Mutating a minibinder against UPF0145 protein RHOS4_20440

The target is UPF0145 protein RHOS4_20440, from Rhodobacterales.

Target sequence: MIVTTTPNIEGYQIATYHGIVTGEAILGANVIRDLFAGITDFIGGRSGAYEKELGRARETALSEMEEAARAKGANAVVGVDLDYEVINNMLMVSASGTAVTIA

Starting binder sequence: SPDPRPPEEQIADLHRQMAAITADYMAEVDEIARLRAETGDGKELERLQRMKDAADNDFLRAFVDMLHAEEAVDAQ

Modelled complex:
Amino acid sequence: MIVTTTPNIEGYQIATYHGIVTGEAILGANVIRDLFAGITDFIGGRSGAYEKELGRARETALSEMEEAARAKGANAVVGVDLDYEVINNMLMVSASGTAVTIA
Amino acid sequence: SPDPRPPEEQIADLHRQMAAITADYMAEVDEIARLRAETGDGKELERLQRMKDAADNDFLRAFVDMLHAEEAVDAQ
Repeated sequence: MIVTTTPNIEGYQIATYHGIVTGEAILGANVIRDLFAGITDFIGGRSGAYEKELGRARETALSEMEEAARAKGANAVVGVDLDYEVINNMLMVSASGTAVTIA
Repeated sequence: SPDPRPPEEQIADLHRQMAAITADYMAEVDEIARLRAETGDGKELERLQRMKDAADNDFLRAFVDMLHAEEAVDAQ
């Protein structure tokens, strides 16, 4: 399945719009705080430790979104966006996009 | 963004803010544990729990702001 942030895929036409699909992953504040506590004095960059955990959360959110798209009969997801939200003392990593069939 | 400061300055400030929030959070966790062990004042325990929850939210908001500022640095 092609997953892209762009609204279209060059060389293909959108034959069917299947609607919005989403996926989410949740990280507790304690998980983020523990990763932050492992960071020495750091200015202007990022620790590899929390990037690895955020990467796993993004992969989980994207995978859930793709599963939802397949369930709708889509072969691609366009206009994909990743975002972070604070909900109930947790970090939510969310993926959203439009499930489509391209030809 | 409403913050006009350079992203690097924003990151440094957010790092200090997160460290301060973490220190306050650890003190609140210790006090909650003490009150629960002593069958302490339920009203005070509720207040401390609310402060701990607020600290969690403040920490996560600062963390998200830091991620956005780091993305702005990477885009330069």

All structures and outcomes here are computational predictions, judged at the binding interface, rather than measurements.

Step 1. The starting design, the first incumbent, receives A19W + T22D + F63V. Binder A19 grazes target F36, T22 rests against target R33, and F63 sits among target I32, Y50 and L91. Predicted binding is weaker, and the mutations are dropped. The variant cannot be placed reliably on the target. Valine may underfill the hydrophobic space that phenylalanine occupied, but the other two mutations could also be responsible.

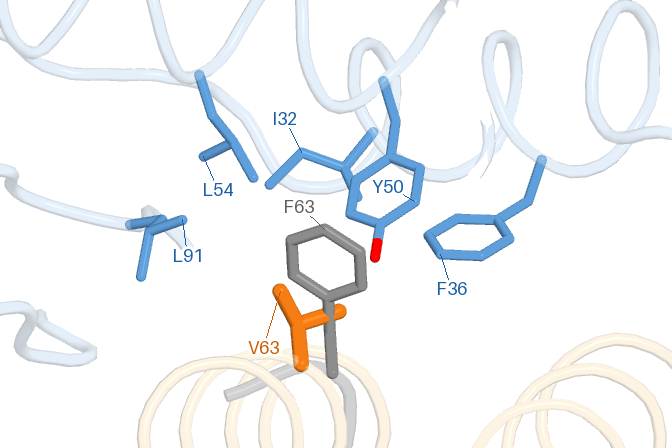
F63V beside target I32, F36, Y50, L54 and L91, with the old side chain gray, the new one orange and target residues blue. Throughout, dashed lines are the polar contacts of just the one model drawn; the text goes by what most predictions agree on, which may be fewer bonds.

Step 2. In I11V + D53E + L60I, binder I11 and D53 only brush target G44 and N89, respectively, whereas L60 nestles among target A29, I32, V86, N89 and M90. The variant scores below the incumbent and is discarded. No dependable binding arrangement emerges. L60I is a plausible cause, since isoleucine branches closer to the backbone and may fit poorly in leucine's place, though its effect is not isolated.

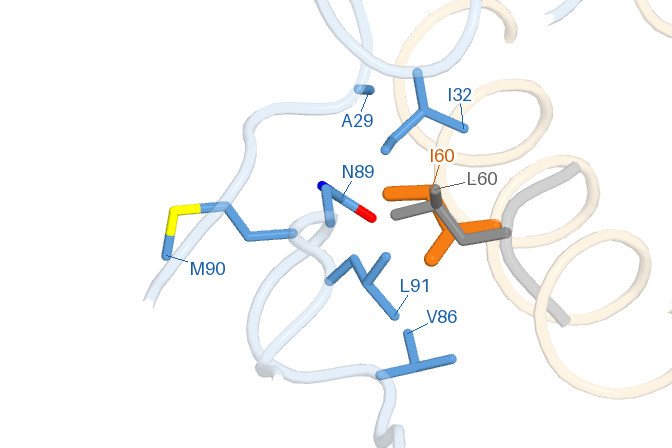
L60I among target A29, I32, V86, N89, M90 and L91.

Step 3. H15F + D56S + V64R alters both binder helices. H15 lightly contacts target F36, I39 and F42; D56 meets target A29 and N89 and forms a salt bridge with R33; V64 lies against target Y84. The combination is predicted to be damaging and is not kept. Its placement is uncertain, so the cause is open: serine gives up a charge pair, and arginine puts a long charged group at a small hydrophobic contact.

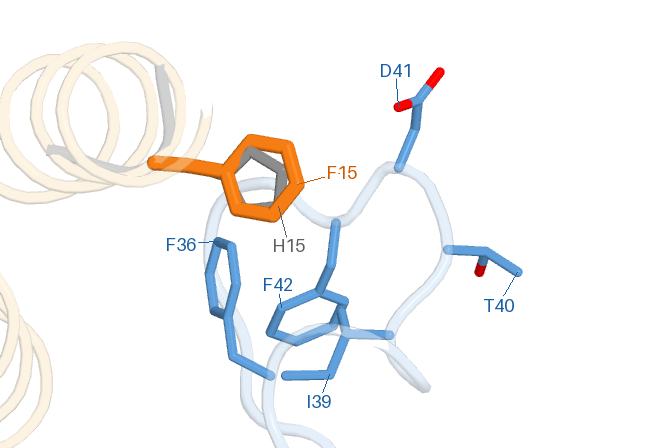
H15F near target F36, I39 and F42, with the variant laid onto the earlier design's pose.

Step 4. D56W + N57L + E70W replaces three polar residues on the binder's second helix. D56 pairs with target R33, N57 hydrogen-bonds to target N89, and E70 hydrogen-bonds to target Y50 near the like-charged E51. Predicted affinity is about the same, so the incumbent stays. The binder shifts: W56 meets target I32 and F36 and bonds to the N89 backbone, L57 touches N89, and W70 reaches target R46. The first helix gains contacts with target I39 but loses others with F36 and R33, so gains and losses may cancel.

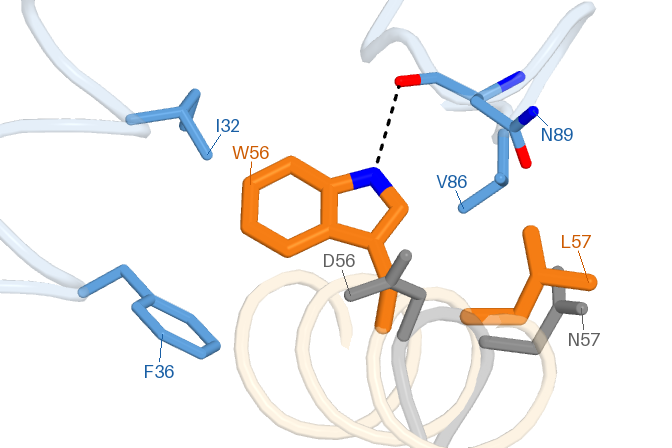
D56W + N57L near target I32, F36, V86 and N89, with the old binder laid onto the new pose.

Step 5. A23R changes a residue on the binder's first helix that has no lasting contact with the target. The mutation is predicted to be tolerated, with no clear gain, and is not retained. Arginine finds no steady partner either, which probably explains the neutral result.

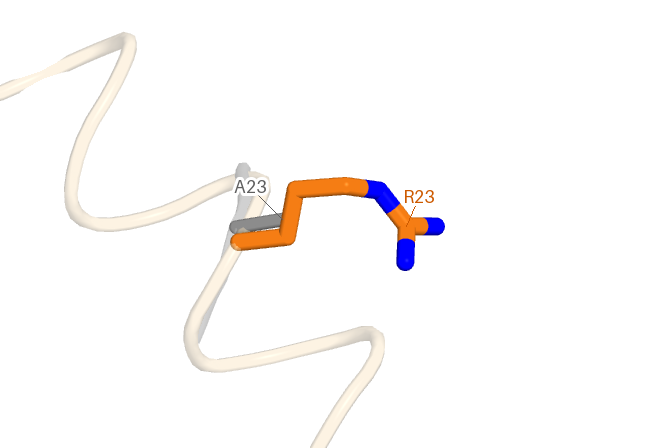
A23R, with no target residue close enough to be drawn.

Step 6. R61L replaces a binder arginine on the second helix that leans against target V86. The variant scores about level with the incumbent, which remains in place. Leucine keeps the V86 contact, suggesting that it and the hydrocarbon stem of arginine do much the same job in this design.

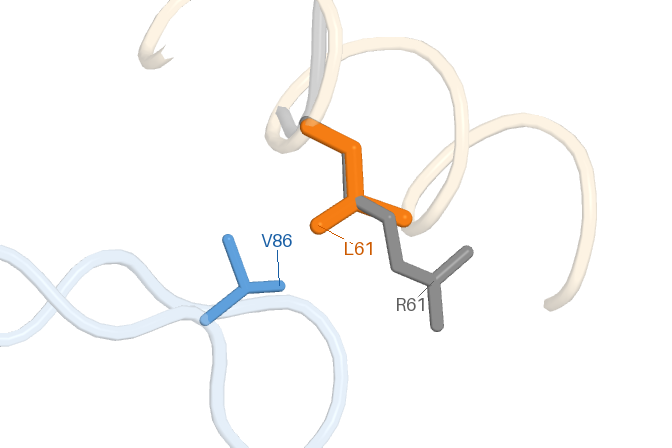
R61L next to target V86.

Step 7. L60N changes only the binder leucine enclosed by target A29, I32, V86, N89 and M90. Predicted binding is far weaker, and leucine is kept. The variant has no trustworthy placement. Asparagine is close to leucine in size, but its amide is costly to bury without hydrogen-bond partners, so this largely nonpolar pocket probably needs a hydrophobic occupant.

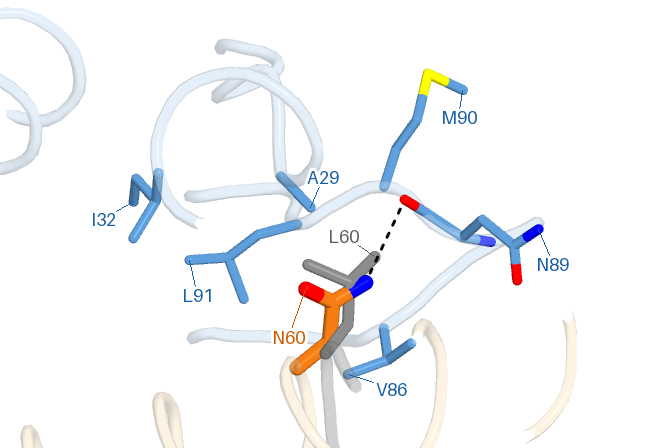
L60N among target A29, I32, V86, N89, M90 and L91.

Step 8. In A23R + L35R + F59Y, binder A23 and L35 have no steady target contacts, while F59, on the second helix, lies against target I32, R33 and F36. Predicted affinity is much higher, and the variant becomes the incumbent with all three mutations. Y59 retains contact with I32 and R33 and hydrogen-bonds to the R33 backbone; neither new arginine engages the target. Binder H15, T22 and M26 gain contacts with target Y50, F36 and R33, respectively. Binder D56 loses its salt bridge and its N89 contact, and E70 is no longer close to target E51. The tyrosine hydroxyl is the likeliest source of the gain, adding a directional bond to an aromatic contact, but F59Y is not tested alone.

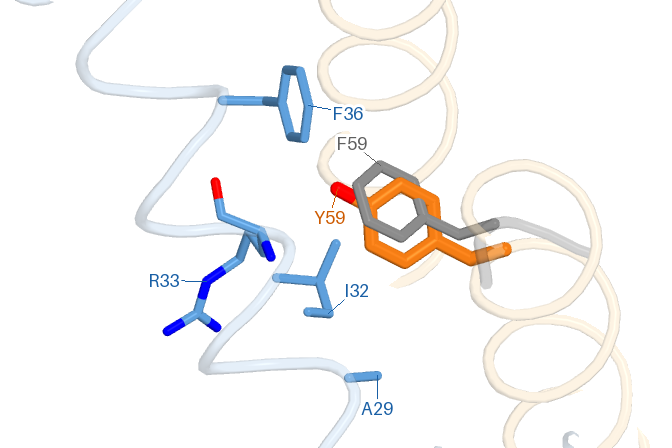
F59Y beside target A29, I32, R33 and F36.

Step 9. F63Q replaces the binder ring that now contacts target I32, F36, Y50 and L91. The variant is predicted to bind far worse and is set aside. Q63 touches I32 and hydrogen-bonds to Y50 but loses F36 and L91, and the bond from binder Y59 to target R33 disappears. One polar bond apparently cannot replace a ring's broad hydrophobic contact.

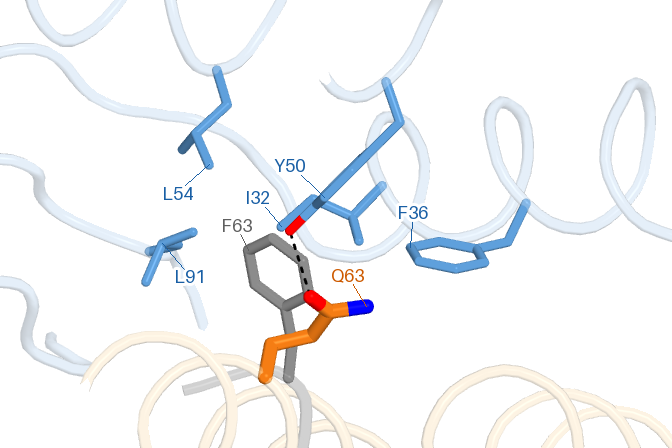
F63Q among target I32, F36, Y50, L54 and L91.

Step 10. H15F is made alone, at a binder histidine that touches target F36 and Y50. It scores far below the incumbent, so histidine stays. F15 keeps both neighbors and adds target G45, but the binder shifts, losing the Y59 hydrogen bond and the contact of its V64 with target Y84. Accommodating the larger, nonpolar ring may pull the second helix out of position.

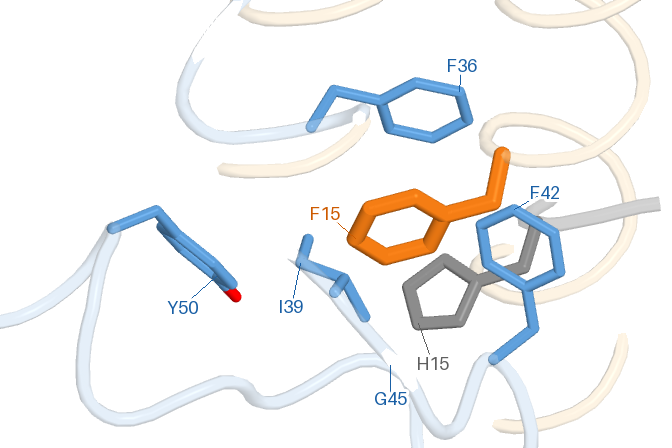
H15F near target F36, G45 and Y50, with the old binder laid onto the new pose.

Step 11. F63W enlarges the binder ring surrounded by target I32, F36, Y50 and L91. Predicted affinity is much lower, and the mutation is rejected. W63 keeps those contacts and adds target L54, yet binder Y59 loses its hydrogen bond and L60 separates from target I32. Tryptophan may wedge the surfaces apart, which with step 9 suggests that both size and hydrophobicity matter here.

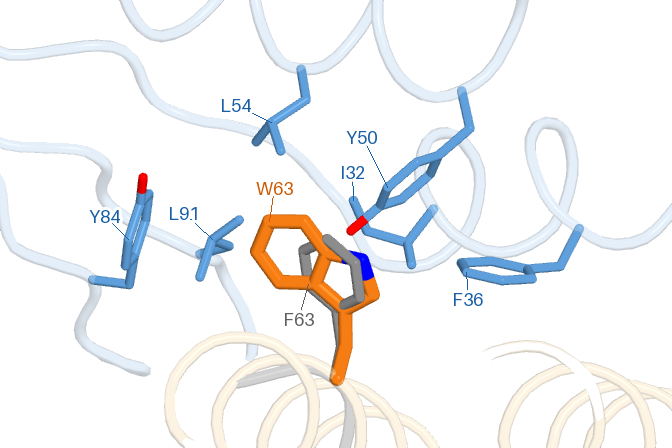
F63W among target I32, F36, Y50, L54, Y84 and L91.

Step 12. In M18I + R23L + L67M, binder M18 touches target F36, R23 has no steady partner, and L67 touches target Y84. The set is predicted to be highly damaging and is dropped. I18 keeps F36, L23 stays free, and M67 adds target L54. However, the binder loses its Y59 bond, along with contacts from H15 to target Y50 and from M66 to target F36. Altered side-chain shapes may disturb neighboring contacts, though no single mutation can be blamed.

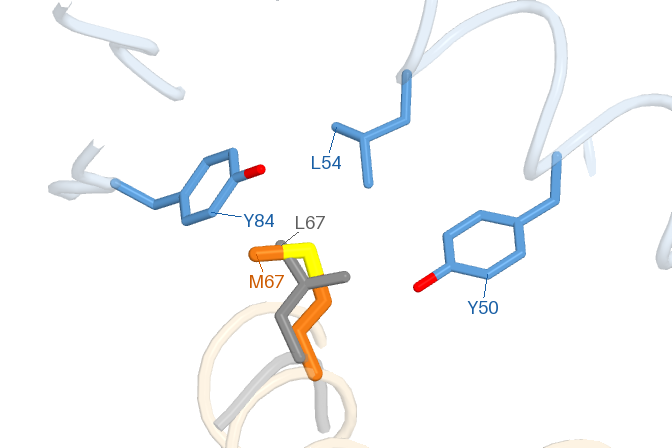
L67M near target Y50, L54 and Y84.

Step 13. A19V + M66R + E70K involves binder A19, which skims target F36; M66, which rests on target F36 and Y50; and E70, which hydrogen-bonds to Y50. The variant is predicted to bind worse, and the incumbent stands. V19 settles against target F36 and I39, but R66 has no steady contact and K70 only grazes target Y50 and E51. Binder H15 and D53 gain hydrogen bonds while Y59 loses its own. The losses on the second helix probably outweigh the gains.

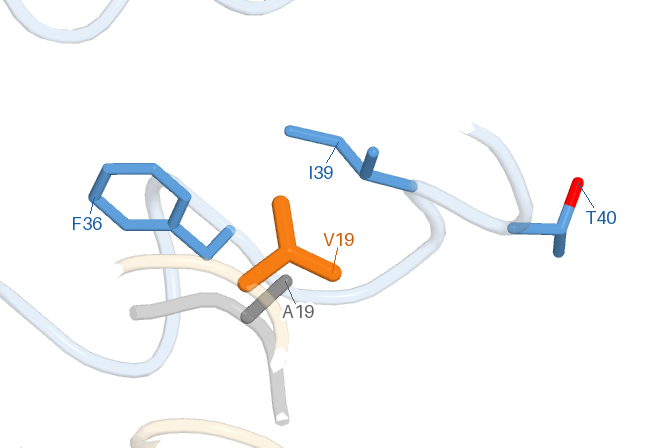
A19V beside target F36, I39 and T40.

Step 14. M26W + N57L + R61L changes binder M26, lying along target R33; N57, in slight contact with target V86 and N89; and R61, against V86. Predicted binding is much weaker, and none of the three is adopted. W26 still meets R33 and both leucines meet V86, but binder D56 leaves target A29 and the Y59 bond is lost. Bulky tryptophan may disturb R33, the partner in that bond, although the combination leaves this uncertain.

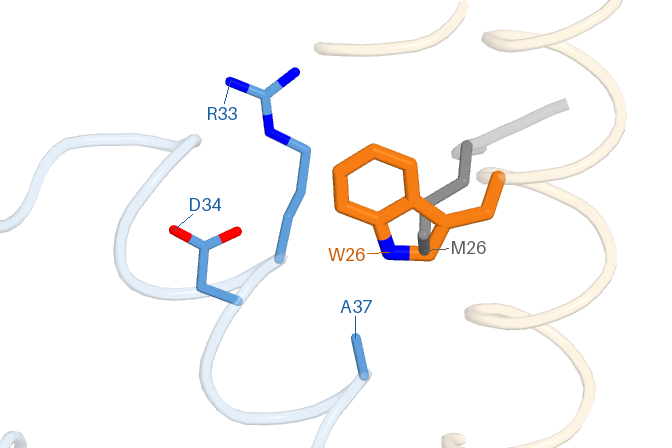
M26W near target R33, D34 and A37.

Step 15. D56R reverses the charge of a binder residue that contacts target A29. The variant scores far below the incumbent and is discarded. No reliable complex is predicted. Arginine may be repelled by target R33, the aspartate's earlier partner. Size alone is a less convincing explanation, because tryptophan was accommodated here in step 4, albeit with other mutations and a shifted binder.

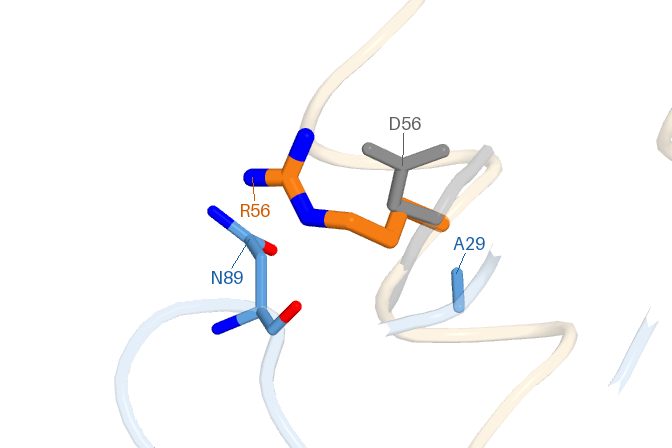
D56R near target A29 and N89, with the variant laid onto the earlier design's pose.

Step 16. L67F puts an aromatic ring where a binder leucine meets target Y84. Predicted affinity is essentially unchanged, and leucine is retained. F67 keeps the Y84 contact, while binder F63 gains one with target L54. The position seems to have room for either hydrophobic shape.

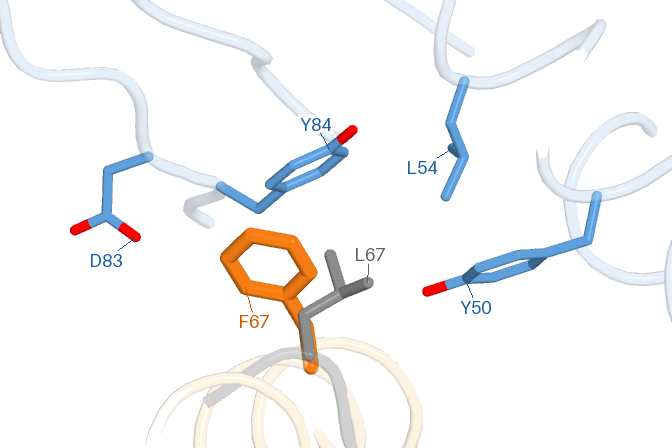
L67F near target Y50, L54, D83 and Y84.

Step 17. R61L is made alone on the current incumbent, where binder R61 still rests against target V86. Predicted binding is stronger, and the variant becomes the incumbent. L61 keeps the same partner, and the new contacts appear elsewhere: binder H15 meets target G45, binder R23 hydrogen-bonds to the backbone of target I39, and binder E70 meets target R46. Leucine may seat the binder more favorably, but its own contact does not explain the difference from step 6. A mutation's predicted effect can depend on the sequence around it.

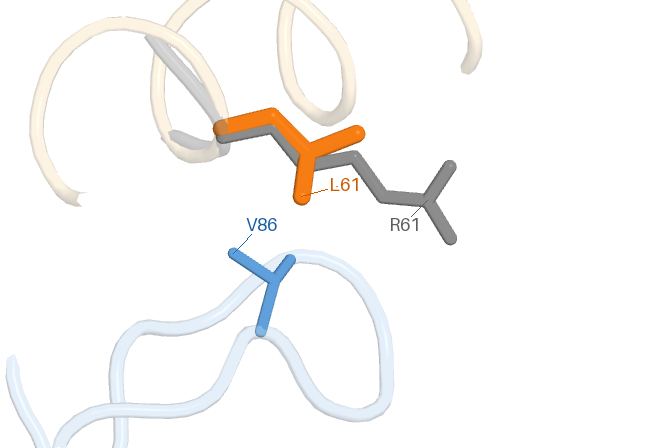
R61L next to target V86.

The best design overall carries A23R + L35R + F59Y + R61L. It is predicted to bind far better than the starting design, with a confidently modelled interface.

Final binder sequence: SPDPRPPEEQIADLHRQMAAITRDYMAEVDEIARRRAETGDGKELERLQRMKDAADNDYLLAFVDMLHAEEAVDAQ

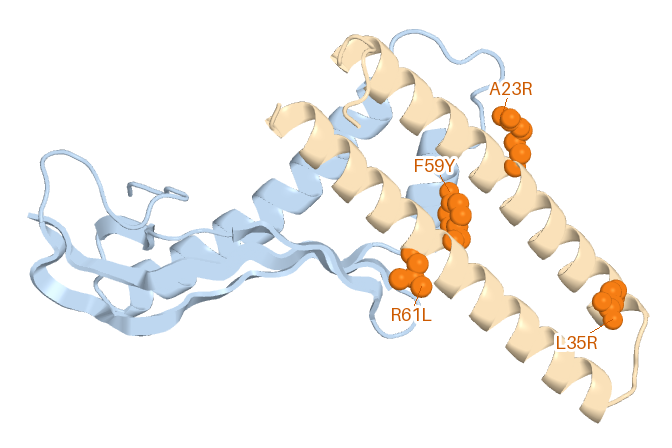
The whole final complex, with the target pale blue, the binder pale orange and side chains that differ from the start as orange spheres.

For this target, the predictions favor a hydrophobic core on the binder's second helix. Position 60 suits leucine, in the pocket formed by target A29, I32, V86, N89 and M90. Position 63 suits phenylalanine, among target I32, F36, Y50, L54 and L91. Tyrosine appears to be favored at binder position 59: its bond to the target R33 backbone is missing from every lower-scoring variant after step 8 that could be placed, although that loss may be a symptom of poor fit as much as a cause.

Around this core, the predictions favor binder L61 against target V86 once the step 8 mutations are present, and accept leucine or phenylalanine at position 67 against target Y84. On the binder's first helix, histidine is preferred to phenylalanine at position 15, and R23 can reach the target I39 backbone. The best design also keeps M18 and M66 against target F36, and acidic E70 and D74 paired with target R46, though their separate contributions are untested.

The predictions argue against polar amides at binder positions 60 and 63, tryptophan at 63 and arginine at 56. They also caution against gaining a local contact at the expense of the fit around binder Y59 and L60.